# Side-chain replacements in a minibinder against a DM13 domain-containing protein

The target is a DM13 domain-containing protein.

Target sequence: MNLSRRQFAGLTLSAAAVSMLGIQPTLAADSTRQGAFTGRSNHITTGAVSVVKKGDKTVVVLGKDFSFDGAPDPKLAFGTNGKYVKGTFIQKNLPKKNWTGASEHVVPAGIDTSKFDEVYLWCEQFNVPLGVAKIK

Starting binder sequence: DEDDWPDEDEDDDDSPEAQAIGEAMHAVMLPIMRRIRAARGSPAARATAADRRKVYRVLRRLRRRFPRAYRSPNVRKRIARFIRYIQ

The two are predicted to dock like this:
Amino acid sequence: MNLSRRQFAGLTLSAAAVSMLGIQPTLAADSTRQGAFTGRSNHITTGAVSVVKKGDKTVVVLGKDFSFDGAPDPKLAFGTNGKYVKGTFIQKNLPKKNWTGASEHVVPAGIDTSKFDEVYLWCEQFNVPLGVAKIK
Amino acid sequence: DEDDWPDEDEDDDDSPEAQAIGEAMHAVMLPIMRRIRAARGSPAARATAADRRKVYRVLRRLRRRFPRAYRSPNVRKRIARFIRYIQ
Repeated sequence: MNLSRRQFAGLTLSAAAVSMLGIQPTLAADSTRQGAFTGRSNHITTGAVSVVKKGDKTVVVLGKDFSFDGAPDPKLAFGTNGKYVKGTFIQKNLPKKNWTGASEHVVPAGIDTSKFDEVYLWCEQFNVPLGVAKIK
Repeated sequence: DEDDWPDEDEDDDDSPEAQAIGEAMHAVMLPIMRRIRAARGSPAARATAADRRKVYRVLRRLRRRFPRAYRSPNVRKRIARFIRYIQ
């Protein structure tokens, strides 16, 4: 039961939730890809991001150094080849409390993140990118 | 900010024309929004008549240049939100 460390995923409501999913030395992560945000559209978006895949669950982990200067309707999404891919939004806006600092965001089950090598922070209101992180 | 936000189905506008509208609106709106945020708690924390004139000038240009995309449902909803913001 605790061998898969899914209990840390149950802490998604916690503002201090750190990626404990990546620290289980067992079968905790089938893959972990990492990168750092670069701002887009005259926004400052910086900091580390990881995509941690474990079985059929995937979590986007924003590092404690994550920093975003703000925009309406910001959503995490995925892309490839310098283009965000429609339909990859994590459905909720990134909450304002998570515009800085560490947080975890569960990816909906219908999204196969292995197809993508970029994480986007996207402004749905303006339909423009706010930041992009190449992940590897 | 909630999952039942009224415009959660506005992600079918990936045409180059719809994206160009978004970029132009971002360029005119971002300085206005930043000034209003910086002035929170003061009388200057609202859009001015000059702001509204500038936004409407950009909207008229976009309507002429991209008439089909400008009328698409998702773009119209976004434009309505911009207009409400500067009222």

All structures and outcomes described here are computational predictions, and none has been tested by experiment.

## The N-terminal loop and neighbouring helices

The first candidate makes the replacement D11E in the starting binder, which is the initial template (the best design so far). Binder loop residue D11 has no stable contact with the target. In predicted binding, D11E versus the template is a tie. E11 is no more engaged, so its extra methylene probably has nothing to act on, and D11 stays.

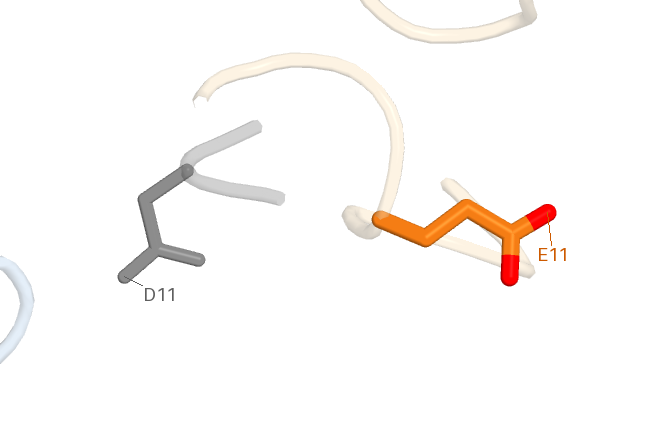
D11E, with the old binder overlaid on the new pose, the old side chain gray and the new one orange; target residues, blue in other close-ups, are too distant to appear. Each close-up shows one of several predicted models, with close polar atoms joined by dashes; the text counts only contacts that most of the models share.

E10H+E23R replaces binder E10, which has no lasting target contact, and E23 of helix 1, which grazes target F126 and V128. The predicted interface is likely better than the template's, and both replacements are carried forward. H10 lies against target E124 and forms a backbone hydrogen bond with target K86, R23 rests on target V128, and binder W5 gains contact with target P72 and Q125. Removing a negative charge near target E124 may help, but neither replacement is tested alone.

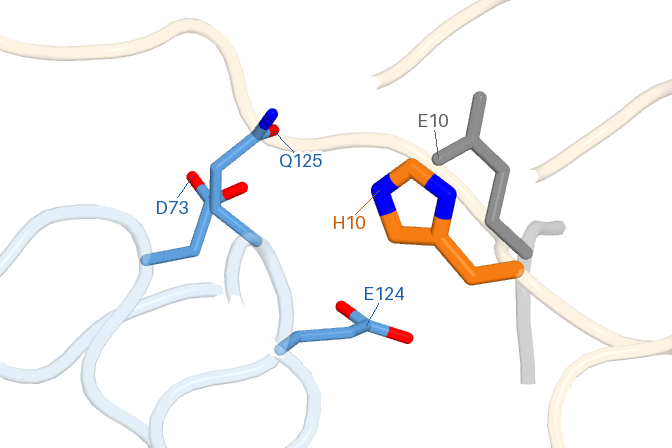
E10H, shown with target D73, E124 and Q125.

D4W+R78N alters binder D4, which forms a salt bridge with target K96, and R78 of helix 4, which hydrogen-bonds to the backbone of target E124 and Q125. What the pair does is reduce predicted binding. W4 finds no steady partner, and N78 only rests against target Q125. Either loss of polar contacts could be responsible.

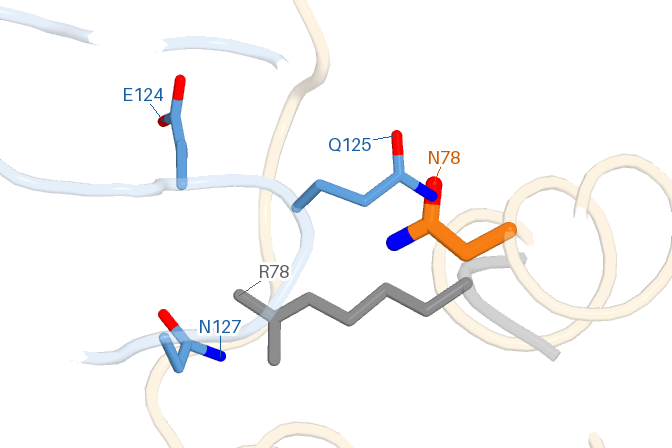
R78N, shown with target E124, Q125 and N127.

D7R reverses the charge of a binder residue that pairs with target K75, contacts target K92 and N93, and sits near target D73 and E124. Against the template, the candidate is at a large predicted disadvantage. It cannot be placed reliably on the target, so its contacts are unknown. The salt bridge to target K75 may matter more than any repulsion from the nearby acids.

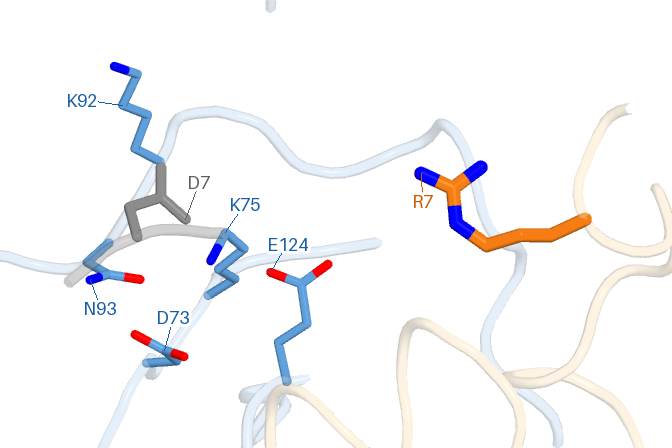
D7R, overlaid on the template's pose, with target D73, K75, K92, N93 and E124.

E2W puts tryptophan at a binder loop position with no stable target contact. The modelled interface is likely better than the template's, and the candidate becomes the template. W2 lies against target G70, A71, P72 and W99, where its broad ring plausibly buries a largely nonpolar patch. Binder W5 and H26 also gain hydrogen bonds, to target Q125 and the target S41 backbone respectively.

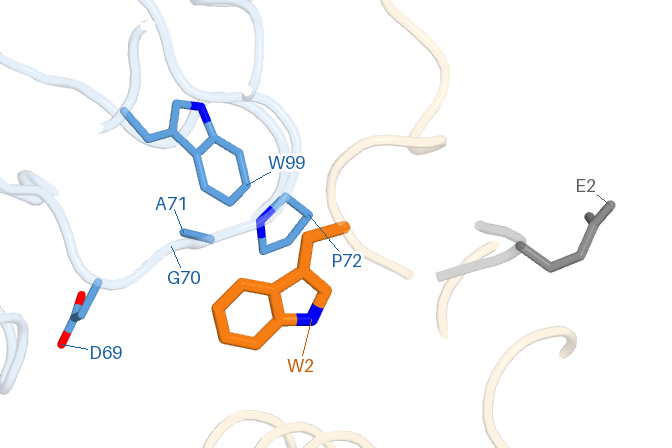
E2W, with the old binder overlaid on the new pose, beside target G70, A71, P72 and W99.

## Polar helix contacts and the loop beside them

D9E+H26R changes binder D9, near the like-charged target E124, and H26 of helix 1, which nestles against target S41, F126 and V128 and hydrogen-bonds to target H43 and the S41 backbone. Its effect is to reduce predicted binding sharply. No reliable pose emerges. A long, charged arginine may not fit where the compact histidine ring does, although D9E could contribute.

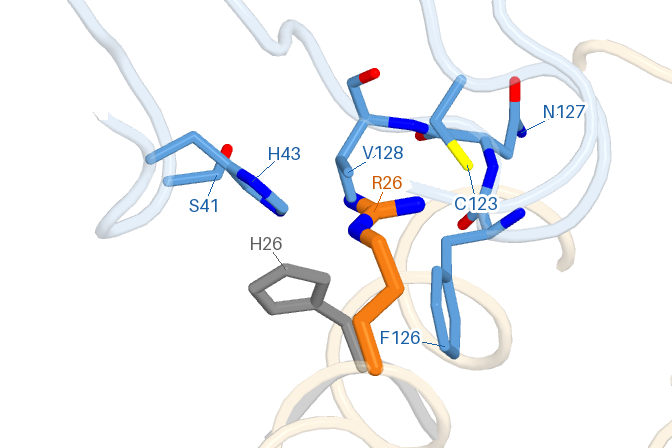
H26R, overlaid on the template's pose, with target S41, H43, F126 and V128 among the residues drawn.

W2F+R78Q shrinks the binder ring that covers target G70, A71, P72 and W99, and replaces the arginine bonded to target E124 and Q125. In predicted binding, the advantage goes to the template. F2 reaches the same target residues, while Q78 bonds to the backbone of target Q125 but not E124. The smaller ring, the lost bond or both may account for the decline.

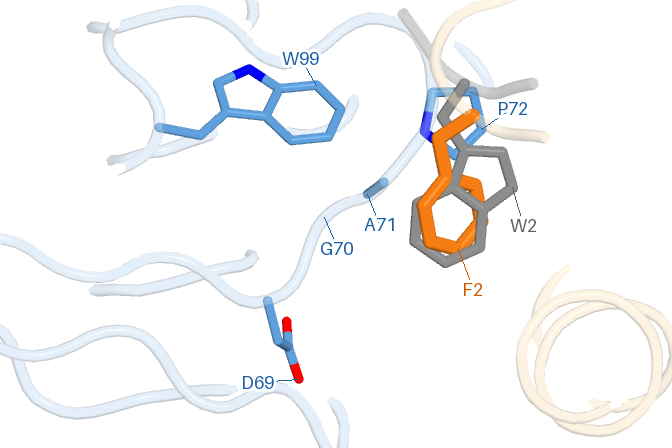
W2F, shown with target D69, G70, A71, P72 and W99.

R34A truncates a binder residue in helix 1 that forms a salt bridge with target D69 and a hydrogen bond to the target N42 backbone. The predicted interface is likely worse than the template's. A34 makes no stable contact, and binder D3 loses its salt bridge with target K96. The site appears to need arginine's reach and charge.

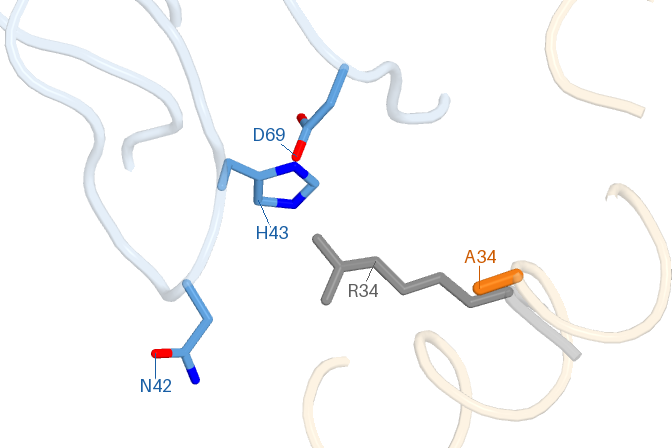
R34A, shown with target N42, H43 and D69.

P6I replaces a binder loop proline that only brushes target D73 and N93. What it does is weaken predicted binding. I6 has no steady partner, and neighbouring binder W5 loses its contact with target D73 and its hydrogen bond to target Q125. Proline may serve mainly to hold the loop in shape.

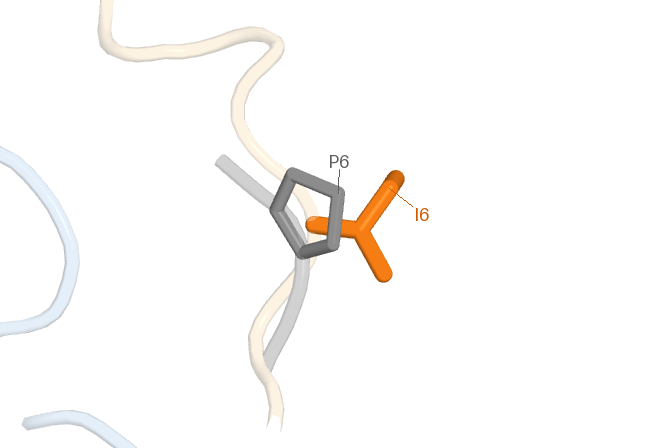
P6I, with no target residue near enough to be drawn.

P6Y+R78T changes the same lightly engaged proline along with binder R78, the hydrogen-bonding partner of target E124 and Q125. The predicted advantage lies with the template by a wide margin. Y6 makes no stable contact, T78 merely grazes target Q125, and binder W5 loses the same contacts as with P6I. A loosened loop and missing hydrogen bonds may compound each other.

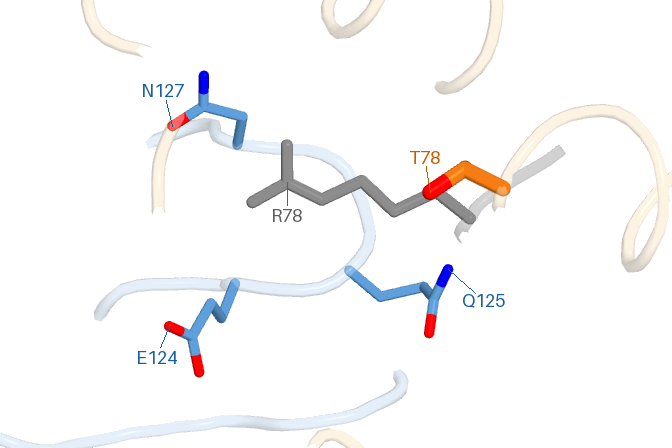
R78T, shown with target E124, Q125 and N127.

## Around target F126 and N127

G22K+R78N adds a side chain at binder G22, which skims target F126 and V128, and shortens binder R78 beside target E124 and Q125. The modelled interface is likely far worse than the template's. K22 lies against target F126 and N127, while N78 keeps a backbone hydrogen bond with target Q125 but has none to E124. That loss recurs in every replacement of R78, though the lysine's share cannot be separated.

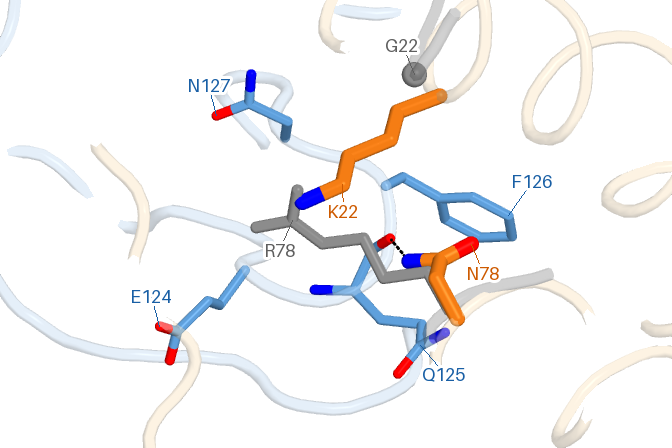
G22K+R78N, shown with target E124, Q125, F126 and N127.

G22Y places an aromatic ring at the same binder position, next to target F126 and V128. Its net effect is to leave predicted binding about as it was, so glycine stays. Y22 contacts target F126 and N127, and binder Q19 hydrogen-bonds to the latter, but binder W2 loses contact with target G70, A71 and W99. The gains and losses may cancel.

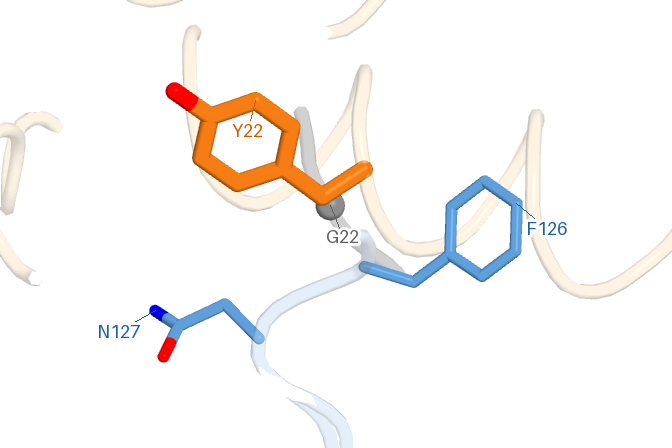
G22Y, shown with target F126 and N127.

D7W+A18S replaces binder D7, the salt-bridge partner of target K75, and binder A18, which lightly touches target N127. Predicted binding favors the template over the candidate. W7 only brushes target K75, and S18 has no stable contact. Together with D7R, this suggests that the acid at position 7 is useful, although A18S may also play a part.

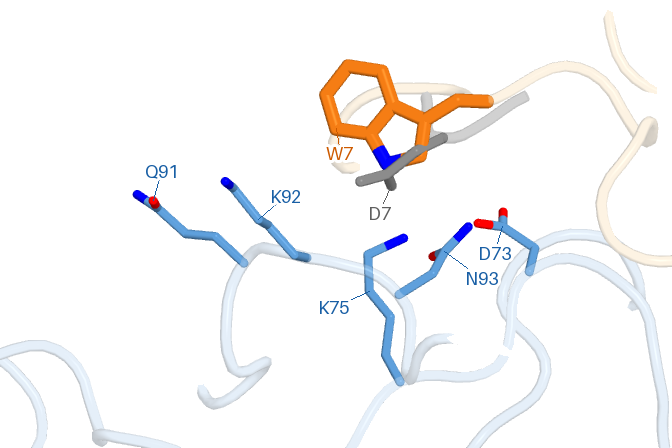
D7W, shown with target D73, K75, Q91, K92 and N93.

F82M replaces a ring in binder helix 4 that rests on target Q125 and F126. The predicted interface is likely better than the template's, and M82 is carried forward. Methionine touches those residues only lightly, but binder R81 gains a salt bridge with target D73 and a hydrogen bond to target Q125, while binder W5 gives up contacts there. The flexible side chain may let R81 settle more favorably.

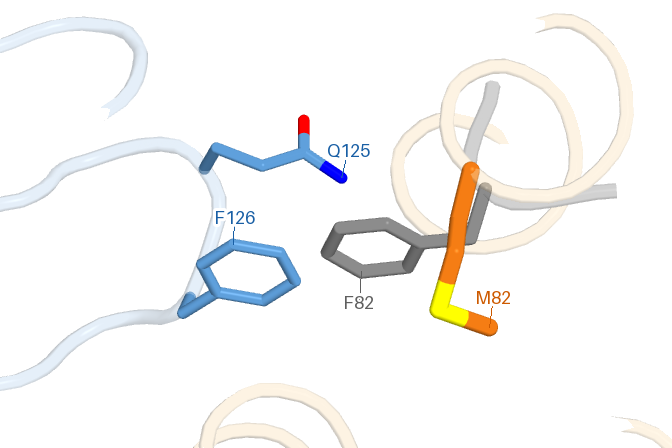
F82M, shown with target Q125 and F126.

## Around target P72, K75 and E124

D9T+H10F changes binder D9, which has no stable contact in this template, and H10, which grazes target E124. What the pair does is boost predicted binding, and the candidate becomes the template. T9 brushes target K75, Q91 and E124, while F10 lies against target E124 and forms a backbone hydrogen bond with it. Binder E8 gains backbone hydrogen bonds with target D73 and K75. The loop seems to sit more closely, an effect that cannot be assigned to either replacement alone.

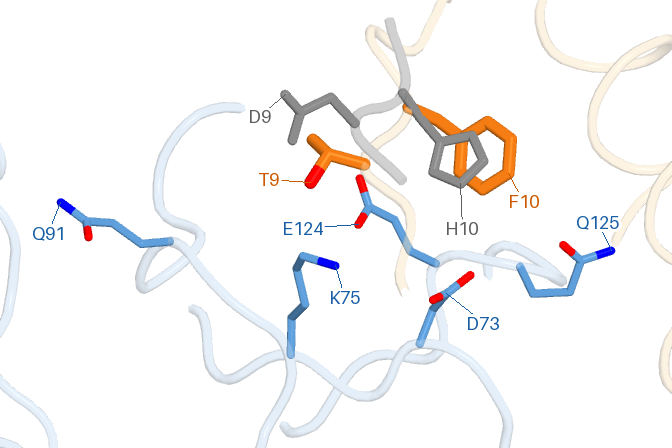
D9T+H10F, shown with target D73, K75, Q91, E124 and Q125.

M25W+M33W enlarges two methionines in binder helix 1, both touching target F126, with M33 also on target P72. In predicted binding, the template has the advantage. W25 stays on target F126, but W33 shifts to target G70, and binder W2 loses contact with target G70 and W99. The added bulk may crowd the N-terminal loop.

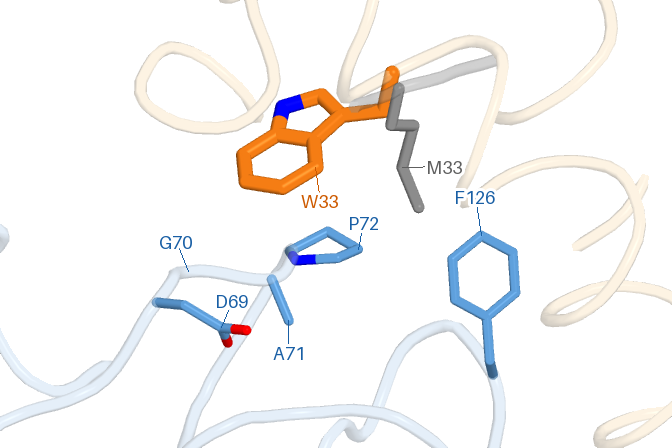
M33W, shown with target D69, G70, A71, P72 and F126.

W5I+M33W changes binder W5, which lies on target P72 and Q125, and binder M33, which spans target P72 and F126. The modelled interface is likely worse than the template's. I5 retains only target P72, W33 again moves to target G70, and binder W2 loses the same contacts. The repeated pattern suggests crowding by W33, although M33W is never tested alone.

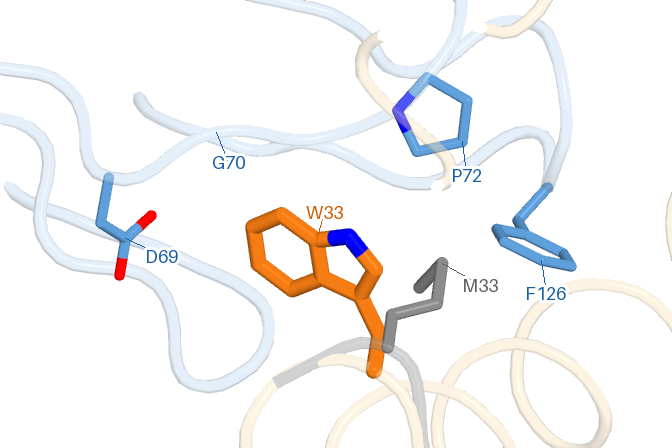
M33W, shown with target D69, G70, P72 and F126.

## What the predictions favor

The best design carries E2W+D9T+E10F+E23R+F82M relative to the start. It is predicted to bind far better than the starting binder, and its interface is modelled with confidence.

Final binder sequence: DWDDWPDETFDDDDSPEAQAIGRAMHAVMLPIMRRIRAARGSPAARATAADRRKVYRVLRRLRRRFPRAYRSPNVRKRIARMIRYIQ

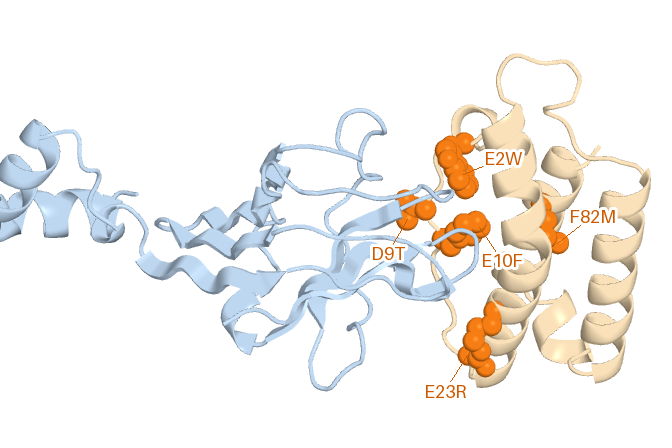
The whole final complex, with the target pale blue, the binder pale orange and side chains that differ from the start as orange spheres.

The predictions favor a binder whose helices cover target F126 with moderately sized side chains: methionines at 25, 29 and 33, and a histidine at 26 that also hydrogen-bonds to target H43. Arginines surround this core, with binder R23 on target V128, R34 reaching target N42 and D69, R78 reaching the backbone of target E124 and Q125, and R81 reaching target D73 and Q125. At binder position 82, methionine is preferred to phenylalanine.

In the binder's N-terminal loop, they favor tryptophans at 2 and 5 around target P72, proline at 6 and aspartate at 7. Threonine at 9 with phenylalanine at 10 suits the surface near target E124, and binder D1 and D3 pair with target K96.

They disfavor shortening binder R34, replacing P6 or reversing the charge at 7. With less certainty, because these replacements come in pairs, they also disfavor shorter side chains at 78, arginine at 26 and tryptophan at 33. An added contact, as with G22Y, may bring no predicted gain when another part of the interface comes loose.